Fifteen substitutions in an antibody against a WYL domain

The target is a WYL domain-containing protein from bacteria, a family best known from transcriptional regulators. The surface covered here is a mix of strands and loops, with a short helical stretch at one edge. It is rich in positively charged arginine and lysine, but it also offers a tryptophan, a few greasy side chains, two acidic residues and a good deal of exposed backbone. A binder therefore has several things to match: positive charge, flat hydrophobic surface, and strand and loop edges that can form hydrogen bonds.

The binder is an antibody Fv, a heavy and a light variable domain. Every structure and every verdict below comes from computation; nothing here has been tested at the bench.

Target sequence: MSTYDTIRDAILKKQHIYATYQGHRREFCPHAIGMKNGKPQALFYQFGGTSSKGPLIVGADENWRCITISGLSDVTSCSGVWYSADNHSTAQRCVGEIDVQIEV

Starting design: VH: QVQLVQSGAEVKKPGASVKVSCKASGYTFTDDDINWVRQAPGQGLEWMGWISPGSGRTNYAQKVQGRVTMTADTSTSTAYMDLRSLRSDDTAVYYCARDYVTQEYYSYIGMAVWGQGTTVTVSS VL: DIVMTQTPLSLSVTPGQPASISCKSSQSLRAITGKNLLYWYLQKPGQPPQLLIYEASNRASGVPDRFSGSGSGTDFTLKISRVEAEDVGIYYCMQALTYPDTFGQGTKVEIK

Backbone model:
């Protein structure tokens, strides 16, 4: 199963994605996937792992990530506690042509 | 520094076409969408659509759908907006503007950099 | 399409005094990320628009701290704490939640 299909499936099932990105092991809630500028991209909420900007503060708005999927490696999915915003619309600009996004 | 430089003013007759260019510099042209926004004399701003230069994909406002074609030439880092079947109410200043989305600490910044504008006058 | 309504449409301000502009949207501008996709632009005479505020409350690079944005959902406000001569122009709010991007009618700010 491709990385794209793994993330797409995780969105539909509200599962976590664990992956390596830019040398950091990251724990994500994937929220949307599709195409941007001819590249597969996904919108993630990073709830765990590390980033180039240092440690995470769980629940912070700065934990959203807009990632070109080709930059991910060692991608796996599993169940876990989901992180989502309250009372929101579905639109965003990370993924220009949305294939799937979470239902809230 | 990021810059968008547009082509010069145009005077056209009803029924003609106009093609406005927008040359980008100071960033990787294929990283971000280019918006087109117009402003009729004494009026507000009207979004016309965008092009994704990396793919050539477009999204047009319904009001101009069928009359507009947006293209990009990645070898020259230039976006183009071609508006056909011109009418007098197409008289406006046409702007290109760079869409900007950050990745780490995701945010949609919006249209932070604009071209200088291209005046298109459509007169009988 | 999301309709953006600005009030007032014209504002005459004594230099050094505050100004406040309201923008209301026909539906909530809150995106999936919890951010409000509301943007403020200033168009000075003879110039292209320039971005002042993004995502309702963040100042764009180089924008003086006398400009502030607030609000959420459908009701938003731009405040200028002390109006200066260089602040003259037309202020537009814009939503970026759904295409087409739509602008308010504009608020003309003048010095009296």
């Amino acid at each position: 199963m491709s990385t794209y299909d793994t993330i797409r499936d995780a969105i539909l099932k509200k599962q976590h994605i664990y992956a390596t990105y830019q040398g950091h092991r990251r724990e994500f809630c994937p929220h949307a996937i599709g195409m941007k500028n001819g590249k597969p991209q996904a919108l993630f909420y990073q709830f765990g792992g590390t980033s180039s900007k240092g440690p995470l503060i769980v629940g912070a708005d700065e934990n959203w990530r807009c990632i070109t999927i080709s930059g991910l490696s060692d991608v796996t999915s599993c169940s876990g506690v989901w992180y989502s915003a309250d009372n929101h619309s579905t639109a965003q600009r990370c993924v220009g042509e949305i294939d799937v996004q979470i239902e809230v | 520094q990021v810059q968008l430089v547009q082509s010069g003013a145009e005077v056209k007759k009803p029924g003609a076409s106009v093609k406005v260019s927008c040359k980008a510099s100071g960033y990787t042209f294929t990283d971000d969408d280019i918006n087109w926004v117009r402003q009729a004399p004494g009026q507000g701003l009207e979004w016309m659509g965008w092009i994704s230069p990396g793919s050539g994909r477009t999204n047009y406002a319904q009001k101009v759908q069928g009359r507009v074609t947006m293209t990009a030439d990645t070898s020259t880092s230039t976006a183009y907006m071609d508006l056909r079947s011109l009418r007098s109410d197409d008289t406006a200043v046409y702007y290109c503007a760079r869409d900007y989305v950050t990745q780490e600490y995701y945010s949609y910044i919006g249209m932070a950099v604009w071209g200088q504008g291209t005046t298109v006058t459509v007169s009988s | 399409d999301i309709v953006m309504t600005q009030t007032p449409l014209s504002l005459s301000v004594t230099p050094g005094q505050p100004a406040s502009i309201s923008c209301k949207s026909s539906q909530s501008l809150r995106a999936i990320t919890g951010k409000n996709l509301l943007y403020w632009y200033l168009q000075k005479p003879g110039q292209p628009p320039q971005l002042l505020i993004y995502e309702a409350s963040n100042r764009a690079s180089g924008v003086p701290d006398r400009f502030s944005g607030s609000g959420s959902g459908t009701d938003f406000t731009l405040k200028i704490s002390r109006v200066e001569a260089e602040d003259v122009g037309i202020y537009y709010c814009m939503q970026a939640l759904t295409y087409p991007d739509t602008f308010g009618q504009g608020t003309k700010v003048e010095i009296k």

Residues marked H: or L: belong to the binder's heavy or light chain, and residues without a prefix belong to the target. Numbers run sequentially along each chain, so they differ from standard antibody numbering.

In the starting design's predicted complex, the third heavy-chain loop does much of the work. H:Gln103 pairs backbone to backbone with Cys66, H:Glu104 forms salt bridges with Arg26 and Arg65, and H:Tyr106 lies against Leu43, Trp64 and their neighbors. At one side, H:Asp33 pairs with Lys36 and H:Arg57 with Glu97. The light chain follows the loop from Ser89 to Arg93, where L:Asp101 makes a salt bridge with Arg93. Each design below changes one residue of the working design, meaning the best found so far.

The first design carries H:S52H, in the second heavy-chain loop. Predicted binding is greatly reduced, and the working design stays as it was. H:Ser52 is a small polar residue that hydrogen-bonds to Asn37 and rests against it. With histidine, the model gives no reliable placement of the binder, so there are no new contacts to compare. A likely reason is size: the imidazole ring needs more room than serine's short side chain.

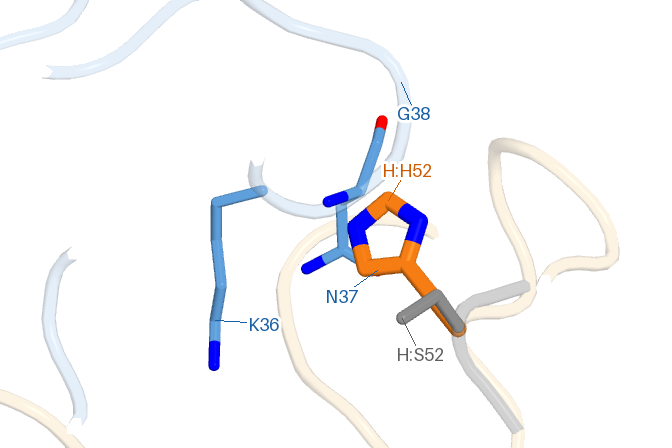
H:S52H near Lys36, Asn37 and Gly38, with the old side chain in gray, the new one in orange and the target in blue; the variant is laid onto the earlier design's pose. Here and below, any dashes link polar atoms that lie close in one sampled model; the text counts only contacts that most of the models share.

The next design carries L:R30Q, in the first light-chain loop. Predicted binding is reduced, and the substitution is dropped. L:Arg30 lies against His88, and its backbone hydrogen-bonds to Ser89. Glutamine keeps only slight contact with both residues. Farther away, H:Tyr106 loses its hydrogen bond to the backbone of Arg93, and L:Leu97 loses its contact with Ala91. Glutamine is shorter than arginine and carries no charge, which probably leaves it less able to hold this edge of the loop.

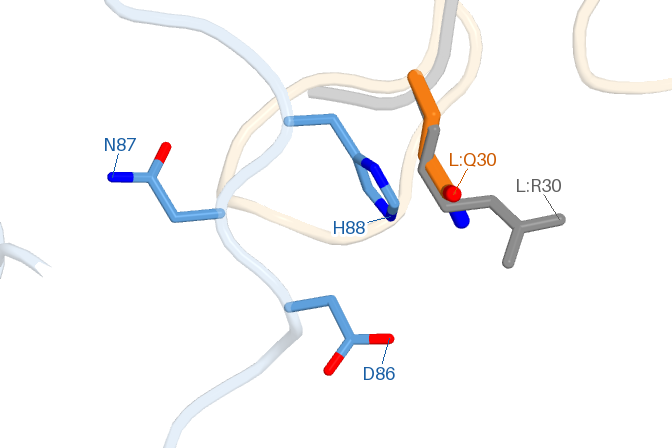
L:R30Q beside Asp86, Asn87 and His88.

H:Y105K comes next, in the third heavy-chain loop. Predicted binding is essentially unchanged, so the working design is kept. H:Tyr105 touches Lys53, Glu62 and Arg65, while lysine keeps only the contact with Glu62. L:Tyr99 gains a contact with Gln92, and the same two distant contacts disappear as with L:R30Q. One plausible reading is that lysine's attraction to the acidic Glu62 makes up for the lost tyrosine contacts, since lysine has little to gain from the positively charged Lys53 and Arg65.

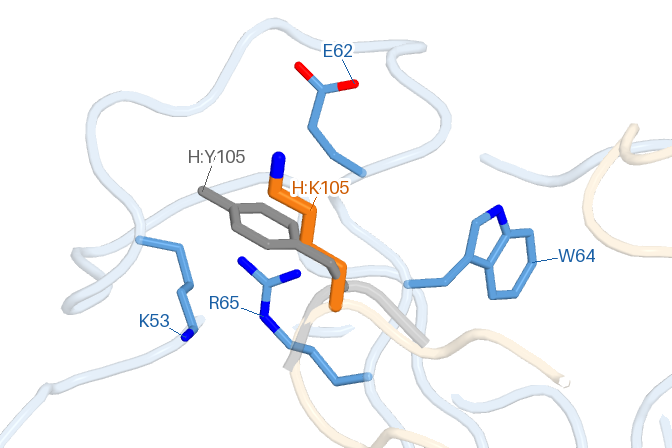
H:Y105K near Lys53, Glu62, Trp64 and Arg65.

H:V101I, near the start of the same loop, follows. Predicted binding is improved, and this substitution is carried forward into the working design. H:Val101 sits against Arg93. Isoleucine, one carbon larger, spreads light contact over Gln41, Cys66, Arg93 and Cys94. On the light chain, the side chain of L:Arg30 gains a hydrogen bond to the backbone of Asp86. The extra greasy bulk may fill this spot a little better, though such light contacts explain the gain only in part.

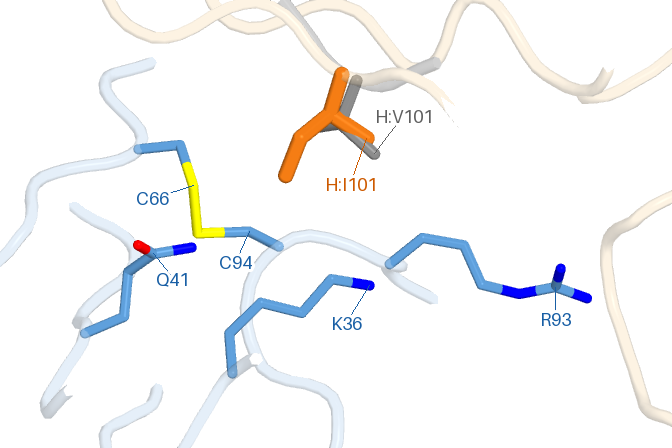
H:V101I near Lys36, Gln41, Cys66, Arg93 and Cys94.

The next design adds L:A31K to the improved version. Predicted binding is greatly reduced, and the lysine is not kept. L:Ala31 is a tiny side chain in the first light-chain loop, in slight contact with Ser89 and Ala91. The lysine version has no trustworthy predicted pose, so its contacts cannot be read. The likely trouble is a long, charged side chain in a place that had held only a methyl group.

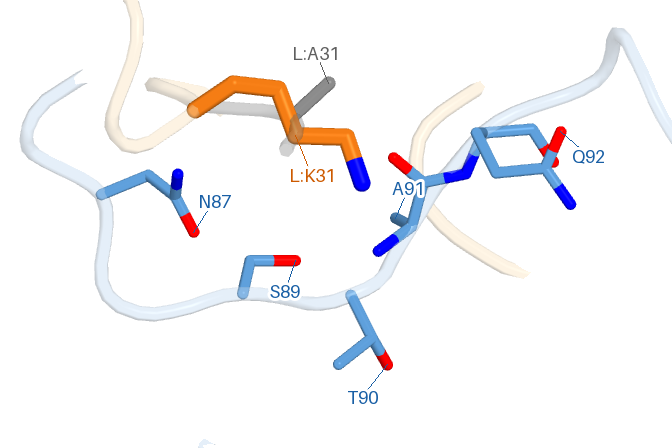
L:A31K, laid onto the earlier design's pose, near Asn87, Ser89, Thr90, Ala91 and Gln92.

H:S52R returns to the serine that faces Asn37. Predicted binding is greatly reduced, and serine stays. In the working design H:Ser52 still rests against Asn37, but the arginine version again lacks a dependable pose. Arginine and histidine differ in shape and in charge, but both are much larger than serine, so size remains the simplest explanation.

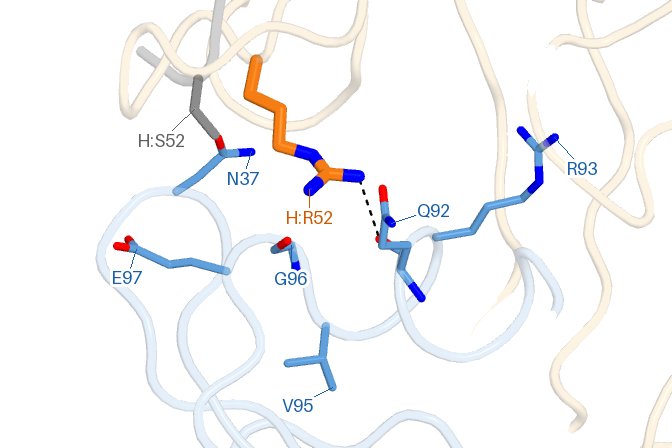
H:S52R near Asn37, Gln92, Arg93, Val95, Gly96 and Glu97.

L:I32F is the next substitution, in the first light-chain loop. Predicted binding is greatly reduced, and isoleucine is retained. L:Ile32 nestles among His31, Thr90, Ala91, Gln92 and Ile102, and its backbone pairs with that of Ala91. Phenylalanine reaches a different set, Leu43, Trp64, Ser89, Thr90 and Ala91, and its backbone bonds to Asn87 instead. Elsewhere, H:Glu104 gains a backbone hydrogen bond to Arg65, while L:Arg30 loses its bond to the backbone of Asp86 and L:Leu97 its contact with Ala91. The bulkier aromatic ring probably does not fit the space that isoleucine fills, even though it finds greasy partners of its own.

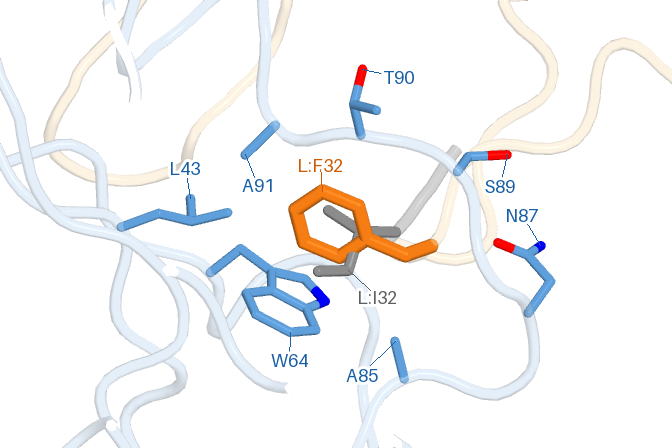
L:I32F near Leu43, Trp64, Ala85, Asn87, Ser89, Thr90 and Ala91.

H:S52W puts the largest natural side chain at the Asn37 position. Predicted binding is greatly reduced, and the working design is unaltered. Serine's contact with Asn37 has no readable replacement, because this complex is not confidently modelled either. Histidine, arginine and tryptophan have little in common beyond being far bulkier than serine, which strengthens the inference that this spot is short of room.

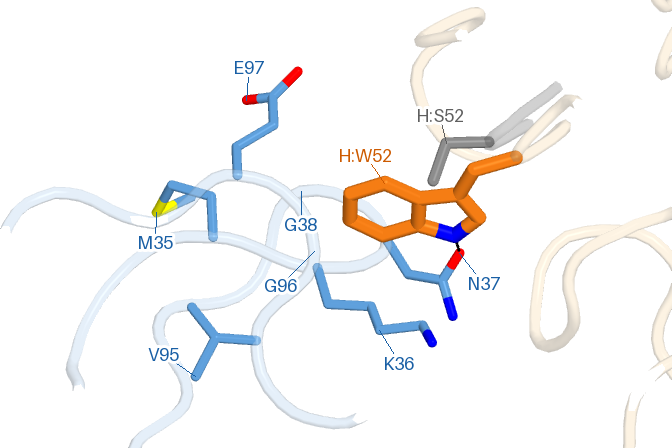
H:S52W near Met35, Lys36, Asn37, Gly38, Val95, Gly96 and Glu97.

H:Y105P revisits the loop position that faces Glu62. Predicted binding is greatly improved, and proline joins isoleucine at H:101 in the working design. The contacts alone would not suggest this. H:Tyr105 touches Lys53, Glu62 and Arg65, and proline keeps only Glu62. Two hydrogen bonds also vanish elsewhere, one from H:Tyr108 to Arg93 and one from L:Arg30 to the backbone of Asp86. Proline is more rigid than other residues and might steady the loop, but the contacts neither show this nor explain the size of the gain.

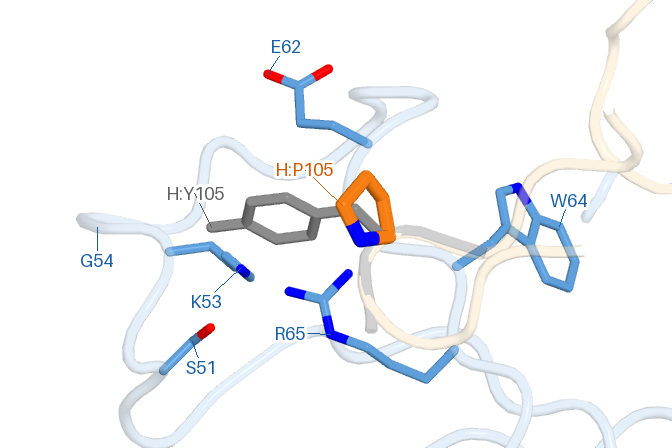
H:Y105P near Ser51, Lys53, Gly54, Glu62, Trp64 and Arg65.

L:I32F is then tried again, now with proline at H:105. Predicted binding is reduced, and isoleucine stays. In this version L:Ile32 touches His31, Thr90, Gln92 and Ile102, and its backbone bonds to both Asn87 and Ala91. Phenylalanine gives up both backbone bonds and most of those neighbors, keeping Thr90 and gaining Leu43, Trp64 and Asp86. H:Tyr108 regains a hydrogen bond to Arg93, but H:Tyr106 loses one to the backbone of Cys94, and L:Arg30 loses its backbone bond to Ser89. As before, the larger ring seems to trade a well-matched set of contacts for a poorer one.

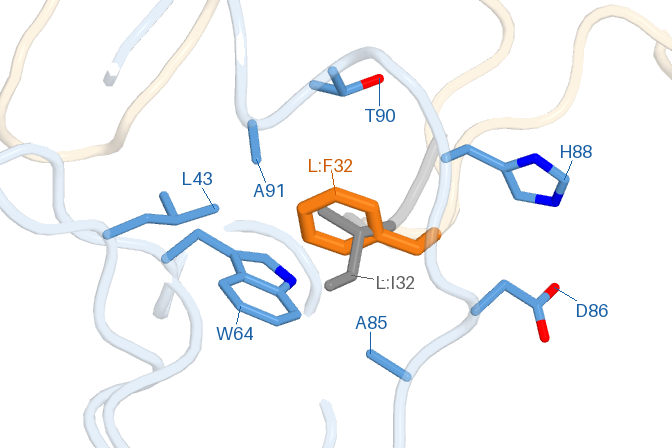
L:I32F in the updated working design, near Leu43, Trp64, Ala85, Asp86, His88, Thr90 and Ala91.

H:Y106D changes the tyrosine at the center of the third heavy-chain loop. Predicted binding is greatly reduced, and the substitution is rejected. H:Tyr106 lies against Leu43, Trp64, Arg65, Cys66 and Cys94, pairs backbone to backbone with Trp64, and uses its side chain to hydrogen-bond to the backbone of Arg93 and Cys94. Aspartate keeps the backbone pairing and several of the contacts, but loses Cys94 and both side-chain hydrogen bonds. Around Arg93, H:Tyr108 gains a hydrogen bond while L:Tyr99 loses one. A small charged group is probably a poor stand-in for a broad aromatic ring against this largely greasy patch.

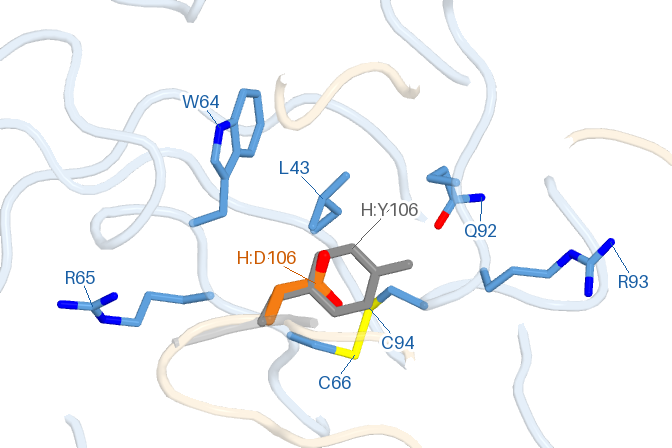
H:Y106D near Leu43, Trp64, Arg65, Cys66, Gln92, Arg93 and Cys94.

H:E104Q alters the neighboring acid while keeping almost the same size and shape. Predicted binding is greatly reduced, and glutamate stays. H:Glu104 makes salt bridges with Arg26 and Arg65, hydrogen-bonds to Ser51, and lies against Lys53 and Arg65. Glutamine still hydrogen-bonds to both arginines, adds Gln22 and stays against Lys53 and Arg65, but the bond to Ser51 is gone. Even new hydrogen bonds to Asn37 from the backbone of H:Asp31 and from H:Ser52 do not rescue the design. The clearest difference is the missing negative charge, which likely matters among so many positive side chains.

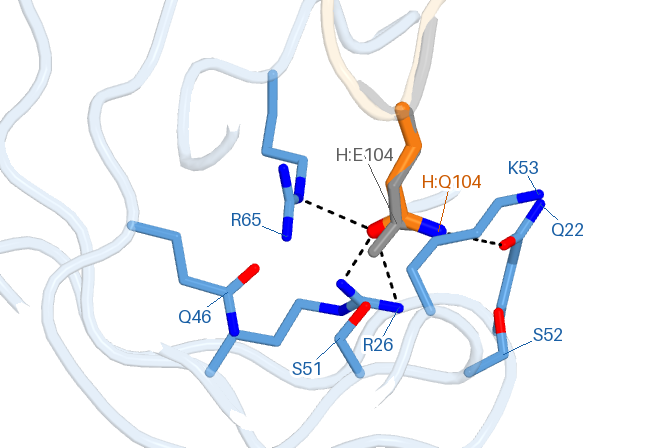
H:E104Q near Gln22, Arg26, Gln46, Ser51, Ser52, Lys53 and Arg65.

H:D32E lengthens an acid in the first heavy-chain loop. Predicted binding is about the same, and the working design is left alone. Aspartate and glutamate both make only slight contact with Asn37. The charge is preserved and little else depends on this side chain, so a neutral result is reasonable.

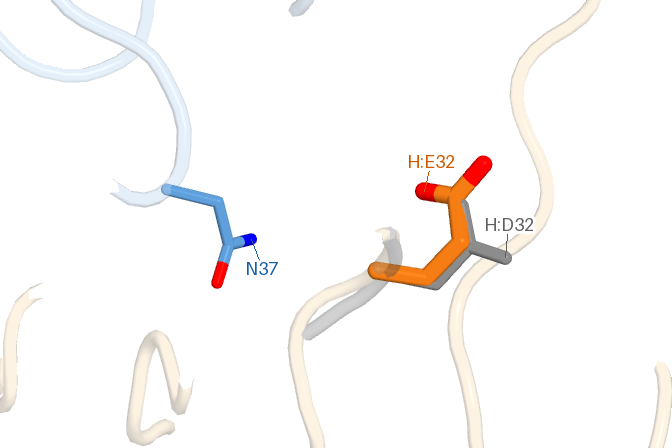
H:D32E near Asn37.

L:R30K revisits the first light-chain loop with another positively charged residue. Predicted binding stays level, so arginine is kept. The one listed contact, a backbone hydrogen bond to Ser89, is the same with either residue. Unlike the earlier glutamine, lysine retains both a long side chain and a positive charge, and that may be why it is tolerated.

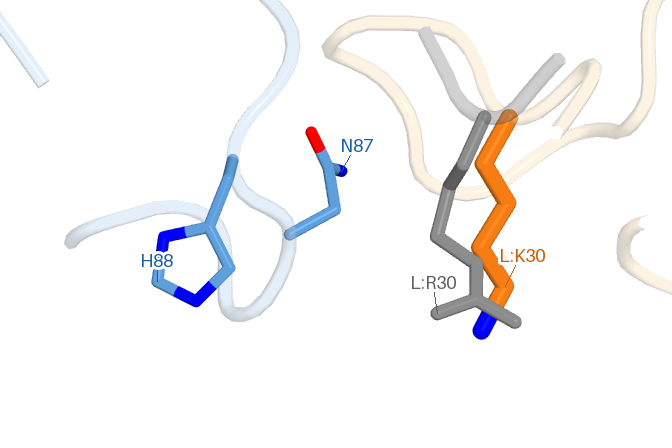
L:R30K near Asn87 and His88.

H:S55T adds a single methyl group in the second heavy-chain loop. Predicted binding is reduced, and serine remains. H:Ser55 lightly touches Asn37, Gly38 and Glu97. Threonine settles more firmly against Gly38, and the backbone of H:Asp31 gains a hydrogen bond to Asn37. On contacts alone this looks like a gain, so they do not explain the loss. Slight crowding from the extra methyl is possible but unproven.

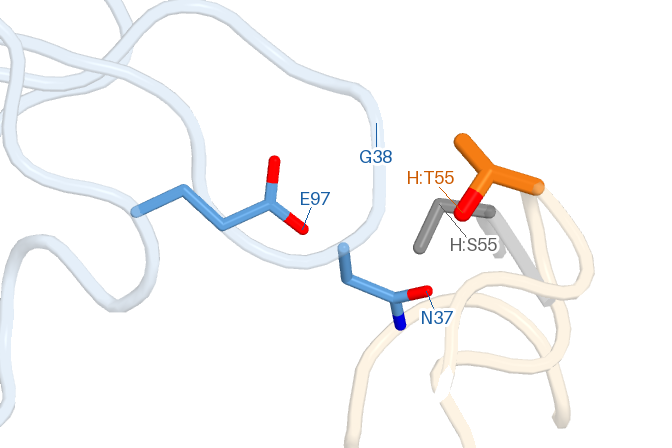
H:S55T near Asn37, Gly38 and Glu97.

The best design is therefore the start plus two substitutions, H:V101I and H:Y105P. Its predicted binding is far better than the starting design's, and its interface is modelled with confidence.

Final design: VH: QVQLVQSGAEVKKPGASVKVSCKASGYTFTDDDINWVRQAPGQGLEWMGWISPGSGRTNYAQKVQGRVTMTADTSTSTAYMDLRSLRSDDTAVYYCARDYITQEPYSYIGMAVWGQGTTVTVSS VL: DIVMTQTPLSLSVTPGQPASISCKSSQSLRAITGKNLLYWYLQKPGQPPQLLIYEASNRASGVPDRFSGSGSGTDFTLKISRVEAEDVGIYYCMQALTYPDTFGQGTKVEIK

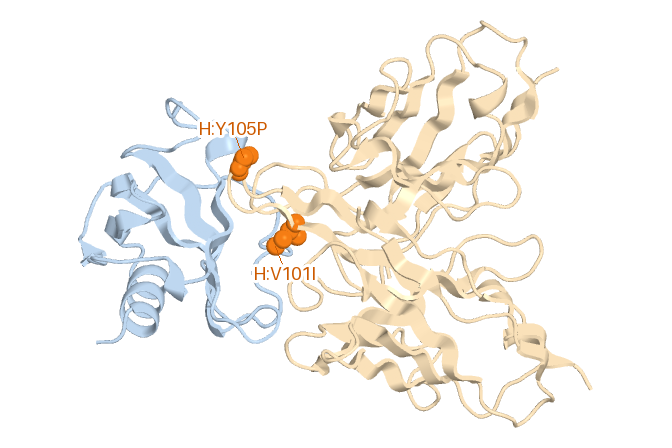
The whole final complex, with the target in pale blue, the binder in pale orange and the side chains that differ from the start shown as orange spheres.

What does this target want from a binder? The predictions favor a third heavy-chain loop that combines charge, aromaticity and backbone pairing. Position H:104 wants a true negative charge facing Arg26 and Arg65, because glutamine keeps hydrogen bonds there and still fares far worse. Position H:106 wants a large aromatic side chain that can also hydrogen-bond, as tyrosine does over Leu43, Trp64 and Cys94; aspartate is a poor substitute. Position H:101 favors a greasy side chain, with isoleucine ahead of valine.

At H:105, proline is strongly favored over tyrosine, while lysine merely matches tyrosine. Proline was tried only with isoleucine already at H:101, so its effect in the original background is unknown, and so is the reason it helps.

Where the second heavy-chain loop meets Asn37 and Gly38, small is best. H:52 should stay serine, since histidine, arginine and tryptophan all do badly, and even the modest step to threonine at H:55 costs something. H:32 is more forgiving, at least between the two acids.

On the light chain, L:32 favors isoleucine over phenylalanine in both backgrounds tried, and L:31 should remain small and uncharged rather than become lysine. L:30 appears to want a long, positively charged side chain, with arginine and lysine equivalent and glutamine worse. The salt bridges H:Asp33 to Lys36, H:Arg57 to Glu97 and L:Asp101 to Arg93 persist in the final model. None of them was varied, so keeping them is a sensible precaution rather than a tested lesson.

The broad advice is to keep negative charge near the arginines, aromatic surface over Trp64 and small side chains by Asn37, and to avoid adding bulk where the fit is already close. A count of contacts is not enough to judge a substitution: the largest predicted gain here comes with fewer of them.